Mutating an antibody Fv against an Agaricales membrane-family protein

The target is a Ser-Thr-rich glycosyl-phosphatidyl-inositol-anchored membrane family-domain-containing protein from Agaricales.

Target sequence: MKFFATLLASSFTVATVAAQFGSALVINTPARLVEGQSALLTWSGGVAPYELSVQAGNAPGKTLEDLGKQDGTSFTWQVDIAAGTSVEFEVVDSAGSVAQSAAVTIQ

Starting Fv, each chain numbered sequentially: VH: EVQLVESGGGLVQPGGSLRLSCATSGFELDFFSMSWVRQPPGKALEWLGFIKNAAEGETTEYSASVKGRFSISRDNSQSILYLQMNTLRAEDSATYYCARGLSSSGIFRYWGQGTSVTVSS VL: DIVMTQSPSSLAVSAGEKVTMSCKSSQSLFDSSSGKNLLAWYQQKPGQSPKLLIYWASTRSSGVPDRFTGSGSGTDFTLTINGVQAEDLAVYYCKQSRNLYTFGGGTKLELK

Backbone model:
Amino acid sequence: MKFFATLLASSFTVATVAAQFGSALVINTPARLVEGQSALLTWSGGVAPYELSVQAGNAPGKTLEDLGKQDGTSFTWQVDIAAGTSVEFEVVDSAGSVAQSAAVTIQ
Amino acid sequence: EVQLVESGGGLVQPGGSLRLSCATSGFELDFFSMSWVRQPPGKALEWLGFIKNAAEGETTEYSASVKGRFSISRDNSQSILYLQMNTLRAEDSATYYCARGLSSSGIFRYWGQGTSVTVSS
Amino acid sequence: DIVMTQSPSSLAVSAGEKVTMSCKSSQSLFDSSSGKNLLAWYQQKPGQSPKLLIYWASTRSSGVPDRFTGSGSGTDFTLTINGVQAEDLAVYYCKQSRNLYTFGGGTKLELK
């Protein structure tokens, strides 16, 4: 995920340009997922609001569950997919940027 | 967003048959256990049966009240769950809901709006 | 088959009061392999579909207000509403999932 290049003429330097760019969209990989327990999903960067989903592990584009619109940068997910399933998380920001976590097998 | 929408309800005579549909969206149907639940007017909820996810073989179980008369199936490619109801009786008159369960644990987080079935001569 | 008995069948309280309702099962709902009591509570407001409140006897579903608490184990379970609000007008159902699924008969909550 790369910087947005909106530049102002009067403040145009490499350091100033880097300081003006927002953070790249990143979603963190949960360390552990257990069926029926809560998991805190967190992400950073991008432009709110976001769309959050659970994808099949290592198969982006196969949405197992749509977690919907998110105004903030975290969501407590009550794990409702069966143990043994490999999943990963996808967040899409309002500017169309996409970030994905690593795959995790639900215990 | 996860959605469940039932359809196919209506008026049917005793001894007749009816097939209900539950259109699903926002999730991959073959990864989830699905149930049918009914509620006669003014009465309690009654679980009817479930179909397990594909990894568990899509096996079905039914309550004693409907076993042998009702069957649950699904079309994963169309994201539709079905309830086939045969040999209908007056006591089968109810609102019918589909619900998404967590595997065999039966935690019903998502429900449809229901479809009404009236069995009357 | 596991029989689920809810009591009372109905009750009326004033807003802000504490409400308790009972759900009893004919067999233990404790599942030793998971360590959980396989009991859930559902809320059904007039004209609406049921909504999950509590699962595993005491675990609050996402988005359910803190005023709802579930307790109990084995065969005896309680749903408590601490400080009833107008939007809590509903019928409350317990459901076991230890051996297939069975709903209780429901407890209707009315506000005075």

All structures and binding effects here are computed rather than measured, and may be mistaken.

Q: How is light W56->Y predicted to alter the interaction?

A: It is diminished. In CDR-L2, W56 rests against target G36, and with tyrosine the complex cannot be modelled reliably. Glycine leaves the backbone exposed, and the broader tryptophan ring may cover it better.

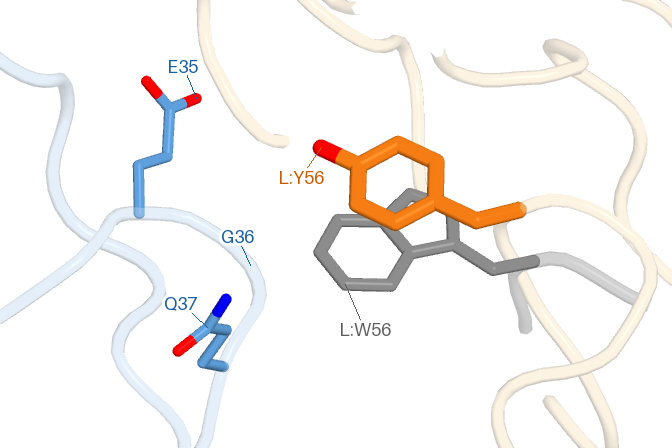
Light W56->Y near target E35, G36 and Q37, with the old side chain gray, the new orange and the target blue. Only one of the repeated predictions is pictured each time, with dashes for its possible hydrogen bonds; the text goes by what most predictions agree on, which may be fewer bonds.

Q: Is heavy R109->L predicted to improve on the starting design?

A: Yes, and it becomes the template. In CDR-H3, R109 hydrogen-bonds to target Q78 and forms a salt bridge with D80; leucine simply lies against Q78. Light Y55 and R60 also lose hydrogen bonds to Q78. Nonpolar packing apparently outweighs these losses, perhaps because arginine is costly to desolvate.

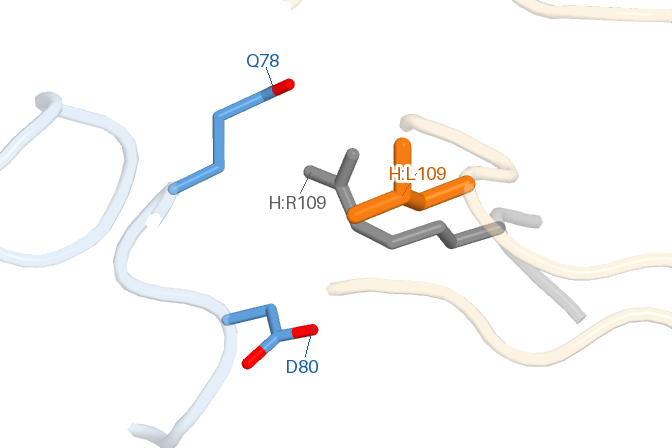
Heavy R109->L beside target Q78 and D80.

Q: After heavy R100->Q + light S62->T, is predicted binding more or less avid?

A: Much less avid. R100 in CDR-H3 pairs with target E65 and D80, while the S62 backbone in CDR-L2 hydrogen-bonds to Q78. No dependable binding mode emerges. Losing the positive charge is a plausible cause, though this design cannot separate the mutations.

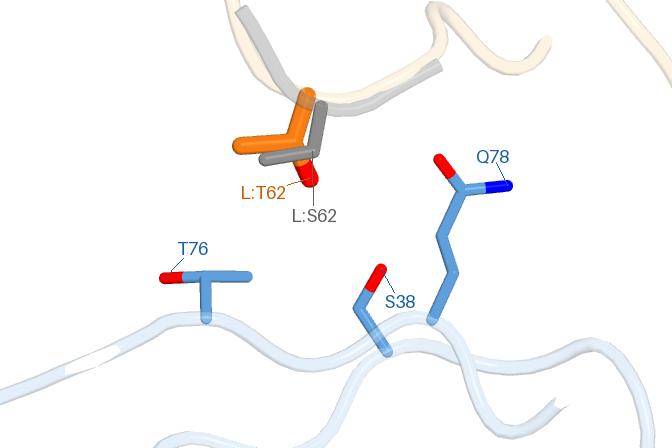
Light S62->T near target S38, T76 and Q78, with the variant laid onto the earlier pose.

Q: True or false: heavy R100->G is predicted to favor binding.

A: False; it strongly disfavors it. Glycine removes the salt bridges to target E65 and D80, and the Fv's placement becomes uncertain. This mutation stands alone, supporting the inference that the acidic patch needs arginine's charge and reach.

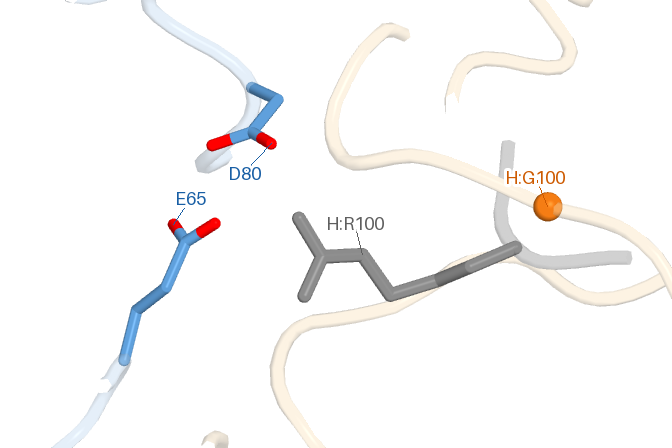
Heavy R100->G near target E65 and D80, with the variant laid onto the earlier pose.

Q: What do heavy F32->L + heavy Y110->I do to the modelled interaction?

A: They diminish it greatly. F32 in CDR-H1 sits against target I81, and Y110 in CDR-H3 grazes E65 and D80; both replacements merely brush D80. The Fv shifts, gaining hydrogen bonds from heavy R100 and S105 but losing contacts at target D66, Q78 and T85. Either ring, or both, may support the original fit.

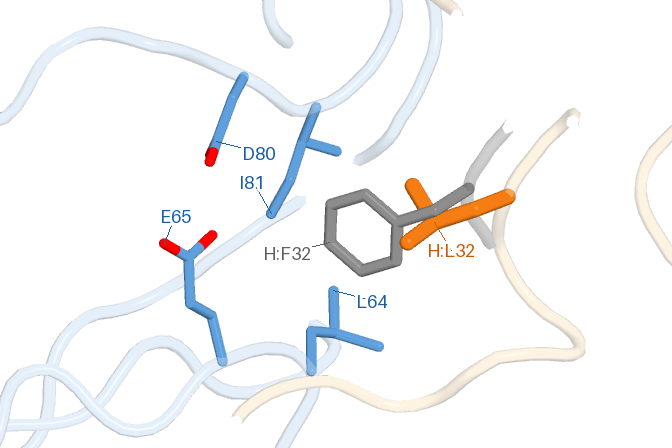
Heavy F32->L near target L64, E65, D80 and I81.

Q: Is heavy E28->I expected to improve on the template?

A: No, it is a large step backward. E28 in CDR-H1 lies along target K62 and L64, bonding backbone to backbone with L64. Isoleucine yields no trustworthy complex. Its branching may disturb that pairing, and it lacks a negative charge to complement the lysine.

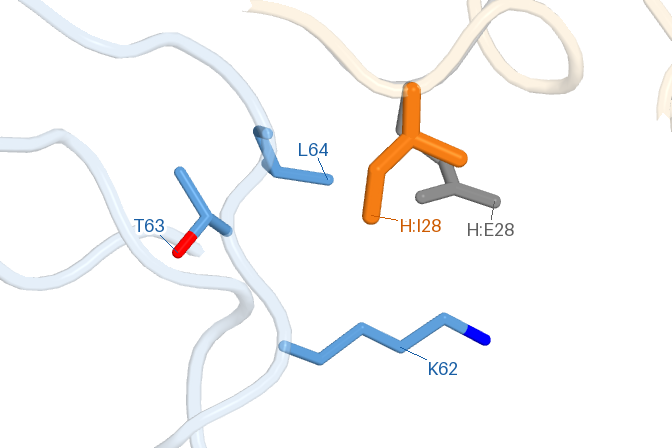
Heavy E28->I near target K62, T63 and L64.

Q: With heavy G26->D + light Y55->R, is the Fv predicted to bind more or less avidly?

A: Far less avidly. G26 in CDR-H1 pairs with the backbone of target D66. Framework residue Y55 hydrogen-bonds to the target G36 backbone and rests against G36 and Q78. The variant has no convincing placement. An acid beside D66 or the missing ring could each be responsible.

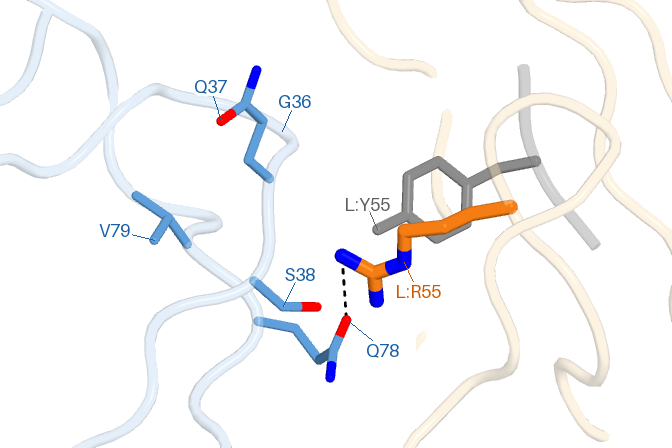
Light Y55->R near target G36, Q37, S38, Q78 and V79.

Q: True or false: heavy L102->R + heavy S103->G would favor binding in the model.

A: False; they disfavor it sharply. In CDR-H3, L102 nestles against target E35, D80 and I81, while S103 has no consistent partner. The modelled arrangement becomes unreliable. Despite the nearby acids, this spot may suit a compact nonpolar group, although neither mutation is isolated.

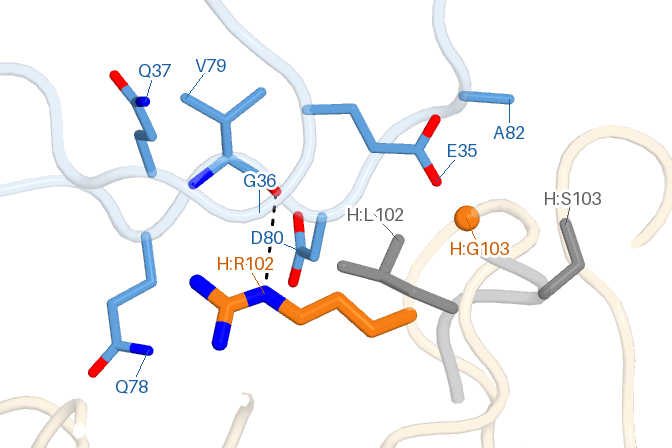
Heavy L102->R + heavy S103->G near target E35, G36, Q37, Q78, V79, D80 and A82.

Q: How does light S62->Y change the predicted interaction?

A: It leaves it about the same. The serine's backbone hydrogen bond to target Q78 gives way to tyrosine contact with T76. The exchange seems even, and the template keeps serine.

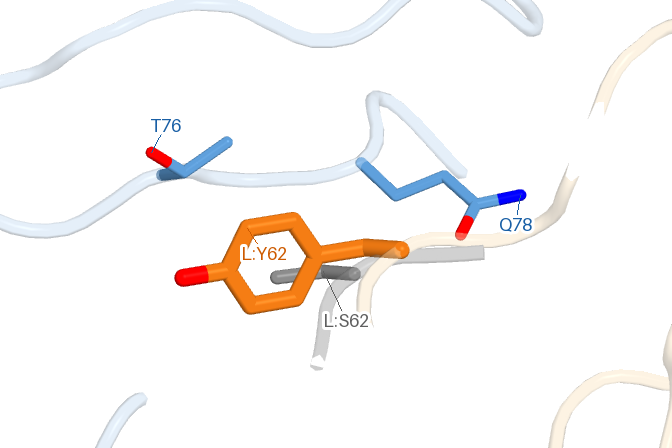
Light S62->Y beside target T76 and Q78.

Q: Is light S61->F a predicted improvement?

A: No, a step backward. S61 in CDR-L2 hydrogen-bonds to target Q78, whereas phenylalanine finds no lasting contact. Light Y55 regains its bond to Q78, but light S62 loses its own. A small polar side chain appears better suited to this amide.

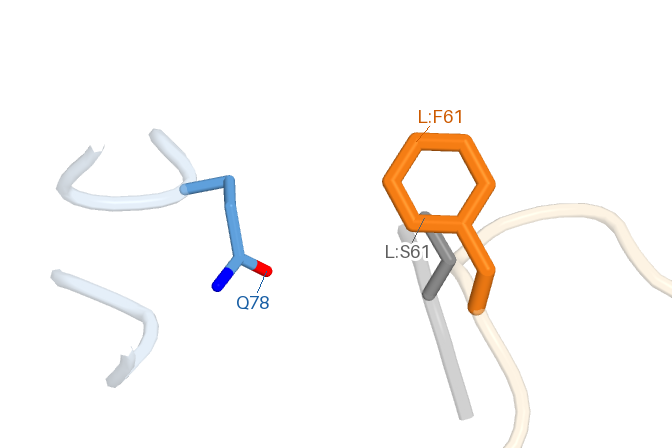
Light S61->F beside target Q78.

Q: After heavy F31->L, is computed binding more or less avid?

A: Less avid, it seems. F31 in CDR-H1 spans target K62, L64 and T85, but leucine reaches only L64. A ring probably covers this patch more fully.

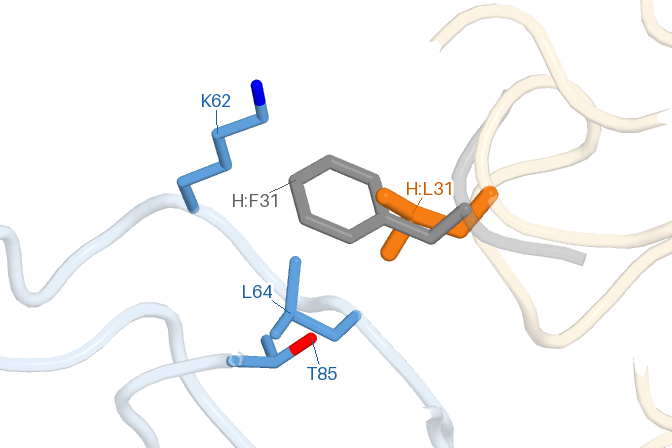
Heavy F31->L near target K62, L64 and T85.

Q: True or false: heavy L109->H is expected to favor binding.

A: False; it disfavors it. Leucine's packing against target Q78 becomes a glancing contact with Q78 and D80. A salt bridge from heavy D30 to target K62 and a hydrogen bond from light Y55 to Q78 do not compensate. Like arginine, histidine may be too polar here.

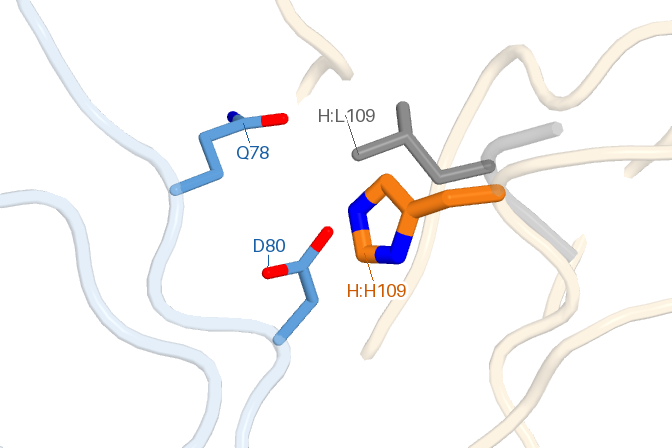
Heavy L109->H beside target Q78 and D80.

Q: What is the predicted effect of heavy F31->Y on the interaction?

A: It is enhanced, and this design becomes the template. Tyrosine preserves the ring's contacts with target K62, L64 and T85. The contacts do not explain the gain, though a hydroxyl may suit the polar surroundings.

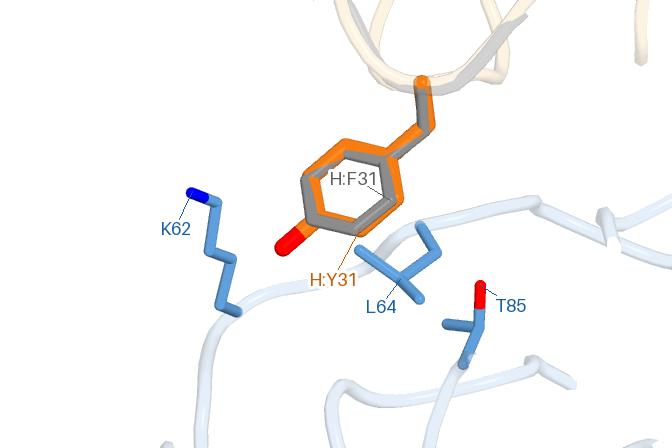
Heavy F31->Y near target K62, L64 and T85.

Q: Does heavy Y110->N improve on the template in the predictions?

A: No, it falls far behind. Y110 only skims target E65 and D80, yet asparagine leaves the docking uncertain. Such slight contact cannot explain the loss. The ring may brace CDR-H3, which would also fit the earlier design containing isoleucine here.

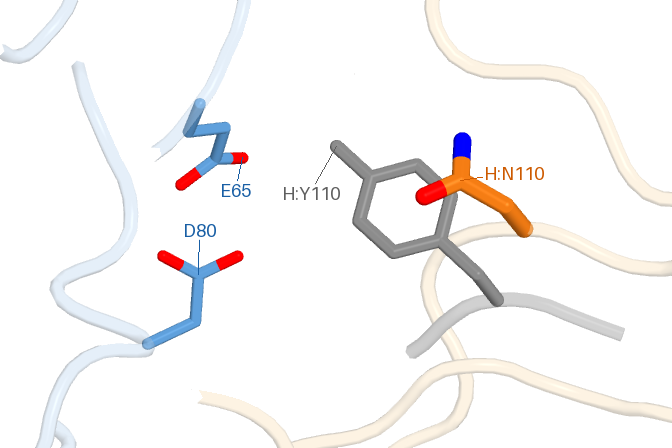
Heavy Y110->N near target E65 and D80.

Q: Do heavy S103->G + heavy S104->N make predicted binding more or less avid?

A: Much more avid, and both enter the template. Where S103 had no stable contact, G103 bonds backbone to backbone with target D80. N104 trades serine's hydrogen bond to target E35 for faint contact with E35 and A82. Heavy F27 now meets target E65 and heavy L102 reaches G36, while light S62 loses its bond to Q78.

Glycine may let the loop approach more closely, though the credit belongs to the pair. Its presence here also makes heavy L102->R the likelier cause of the earlier loss.

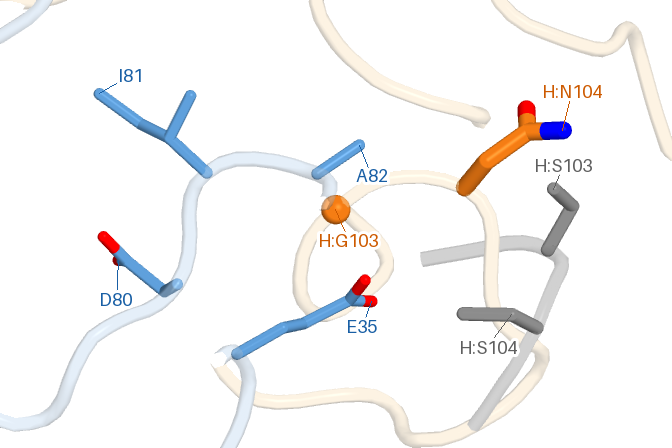
Heavy S103->G + heavy S104->N near target E35, D80, I81 and A82, with the old binder laid onto the new pose.

Q: True or false: heavy G103->N would favor modelled binding.

A: False; it strongly disfavors it. Asparagine touches target A82 but gives up the backbone bond to D80. Heavy L102 loses target E35 and G36, and heavy L109 loses D80, although light S62 recovers its bond to Q78. The close approach appears to depend on glycine's size or flexibility.

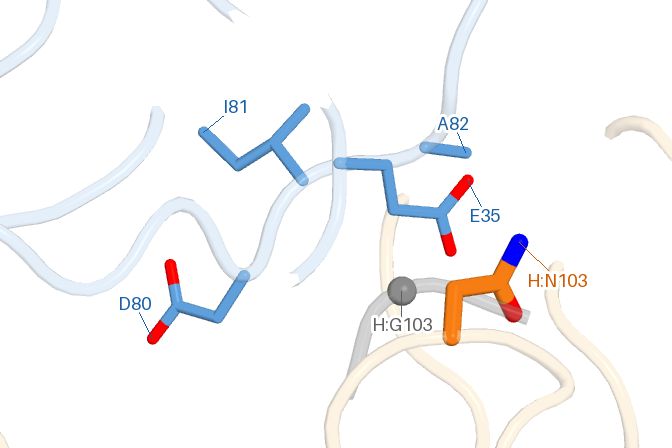
Heavy G103->N near target E35, D80, I81 and A82.

The best design carries heavy F31->Y + S103->G + S104->N + R109->L, with the light chain unchanged. It is predicted to bind far better than the start, through a confidently modelled interface.

Final sequence: VH: EVQLVESGGGLVQPGGSLRLSCATSGFELDYFSMSWVRQPPGKALEWLGFIKNAAEGETTEYSASVKGRFSISRDNSQSILYLQMNTLRAEDSATYYCARGLGNSGIFLYWGQGTSVTVSS VL: DIVMTQSPSSLAVSAGEKVTMSCKSSQSLFDSSSGKNLLAWYQQKPGQSPKLLIYWASTRSSGVPDRFTGSGSGTDFTLTINGVQAEDLAVYYCKQSRNLYTFGGGTKLELK

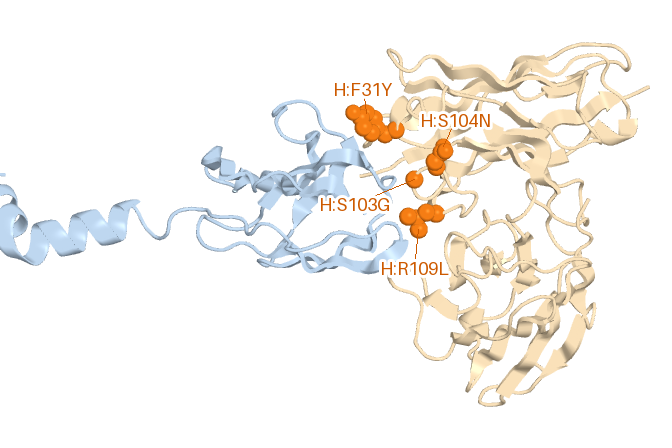
The whole final complex, with the target pale blue, the binder pale orange and the side chains that differ from the start as orange spheres.

The predictions favor arginine at heavy 100 for target E65 and D80, leucine at heavy 102 and 109 for packing around D80, and glycine at heavy 103, alongside N104, for backbone pairing. In CDR-H1, they favor tyrosine at heavy 31 over target L64 and T85, and retaining the backbone bonds from heavy G26 and E28 to target D66 and L64. Around target G36 and Q78, they favor light W56 and a small polar residue at light 61, while light 62 tolerates serine or tyrosine.

They argue against removing the charge at heavy 100, adding bulk at heavy 103, placing polar residues at heavy 109 or replacing heavy Y110. Heavy G26, F32 and L102 and light Y55 also look worth keeping, though each is changed only in combination.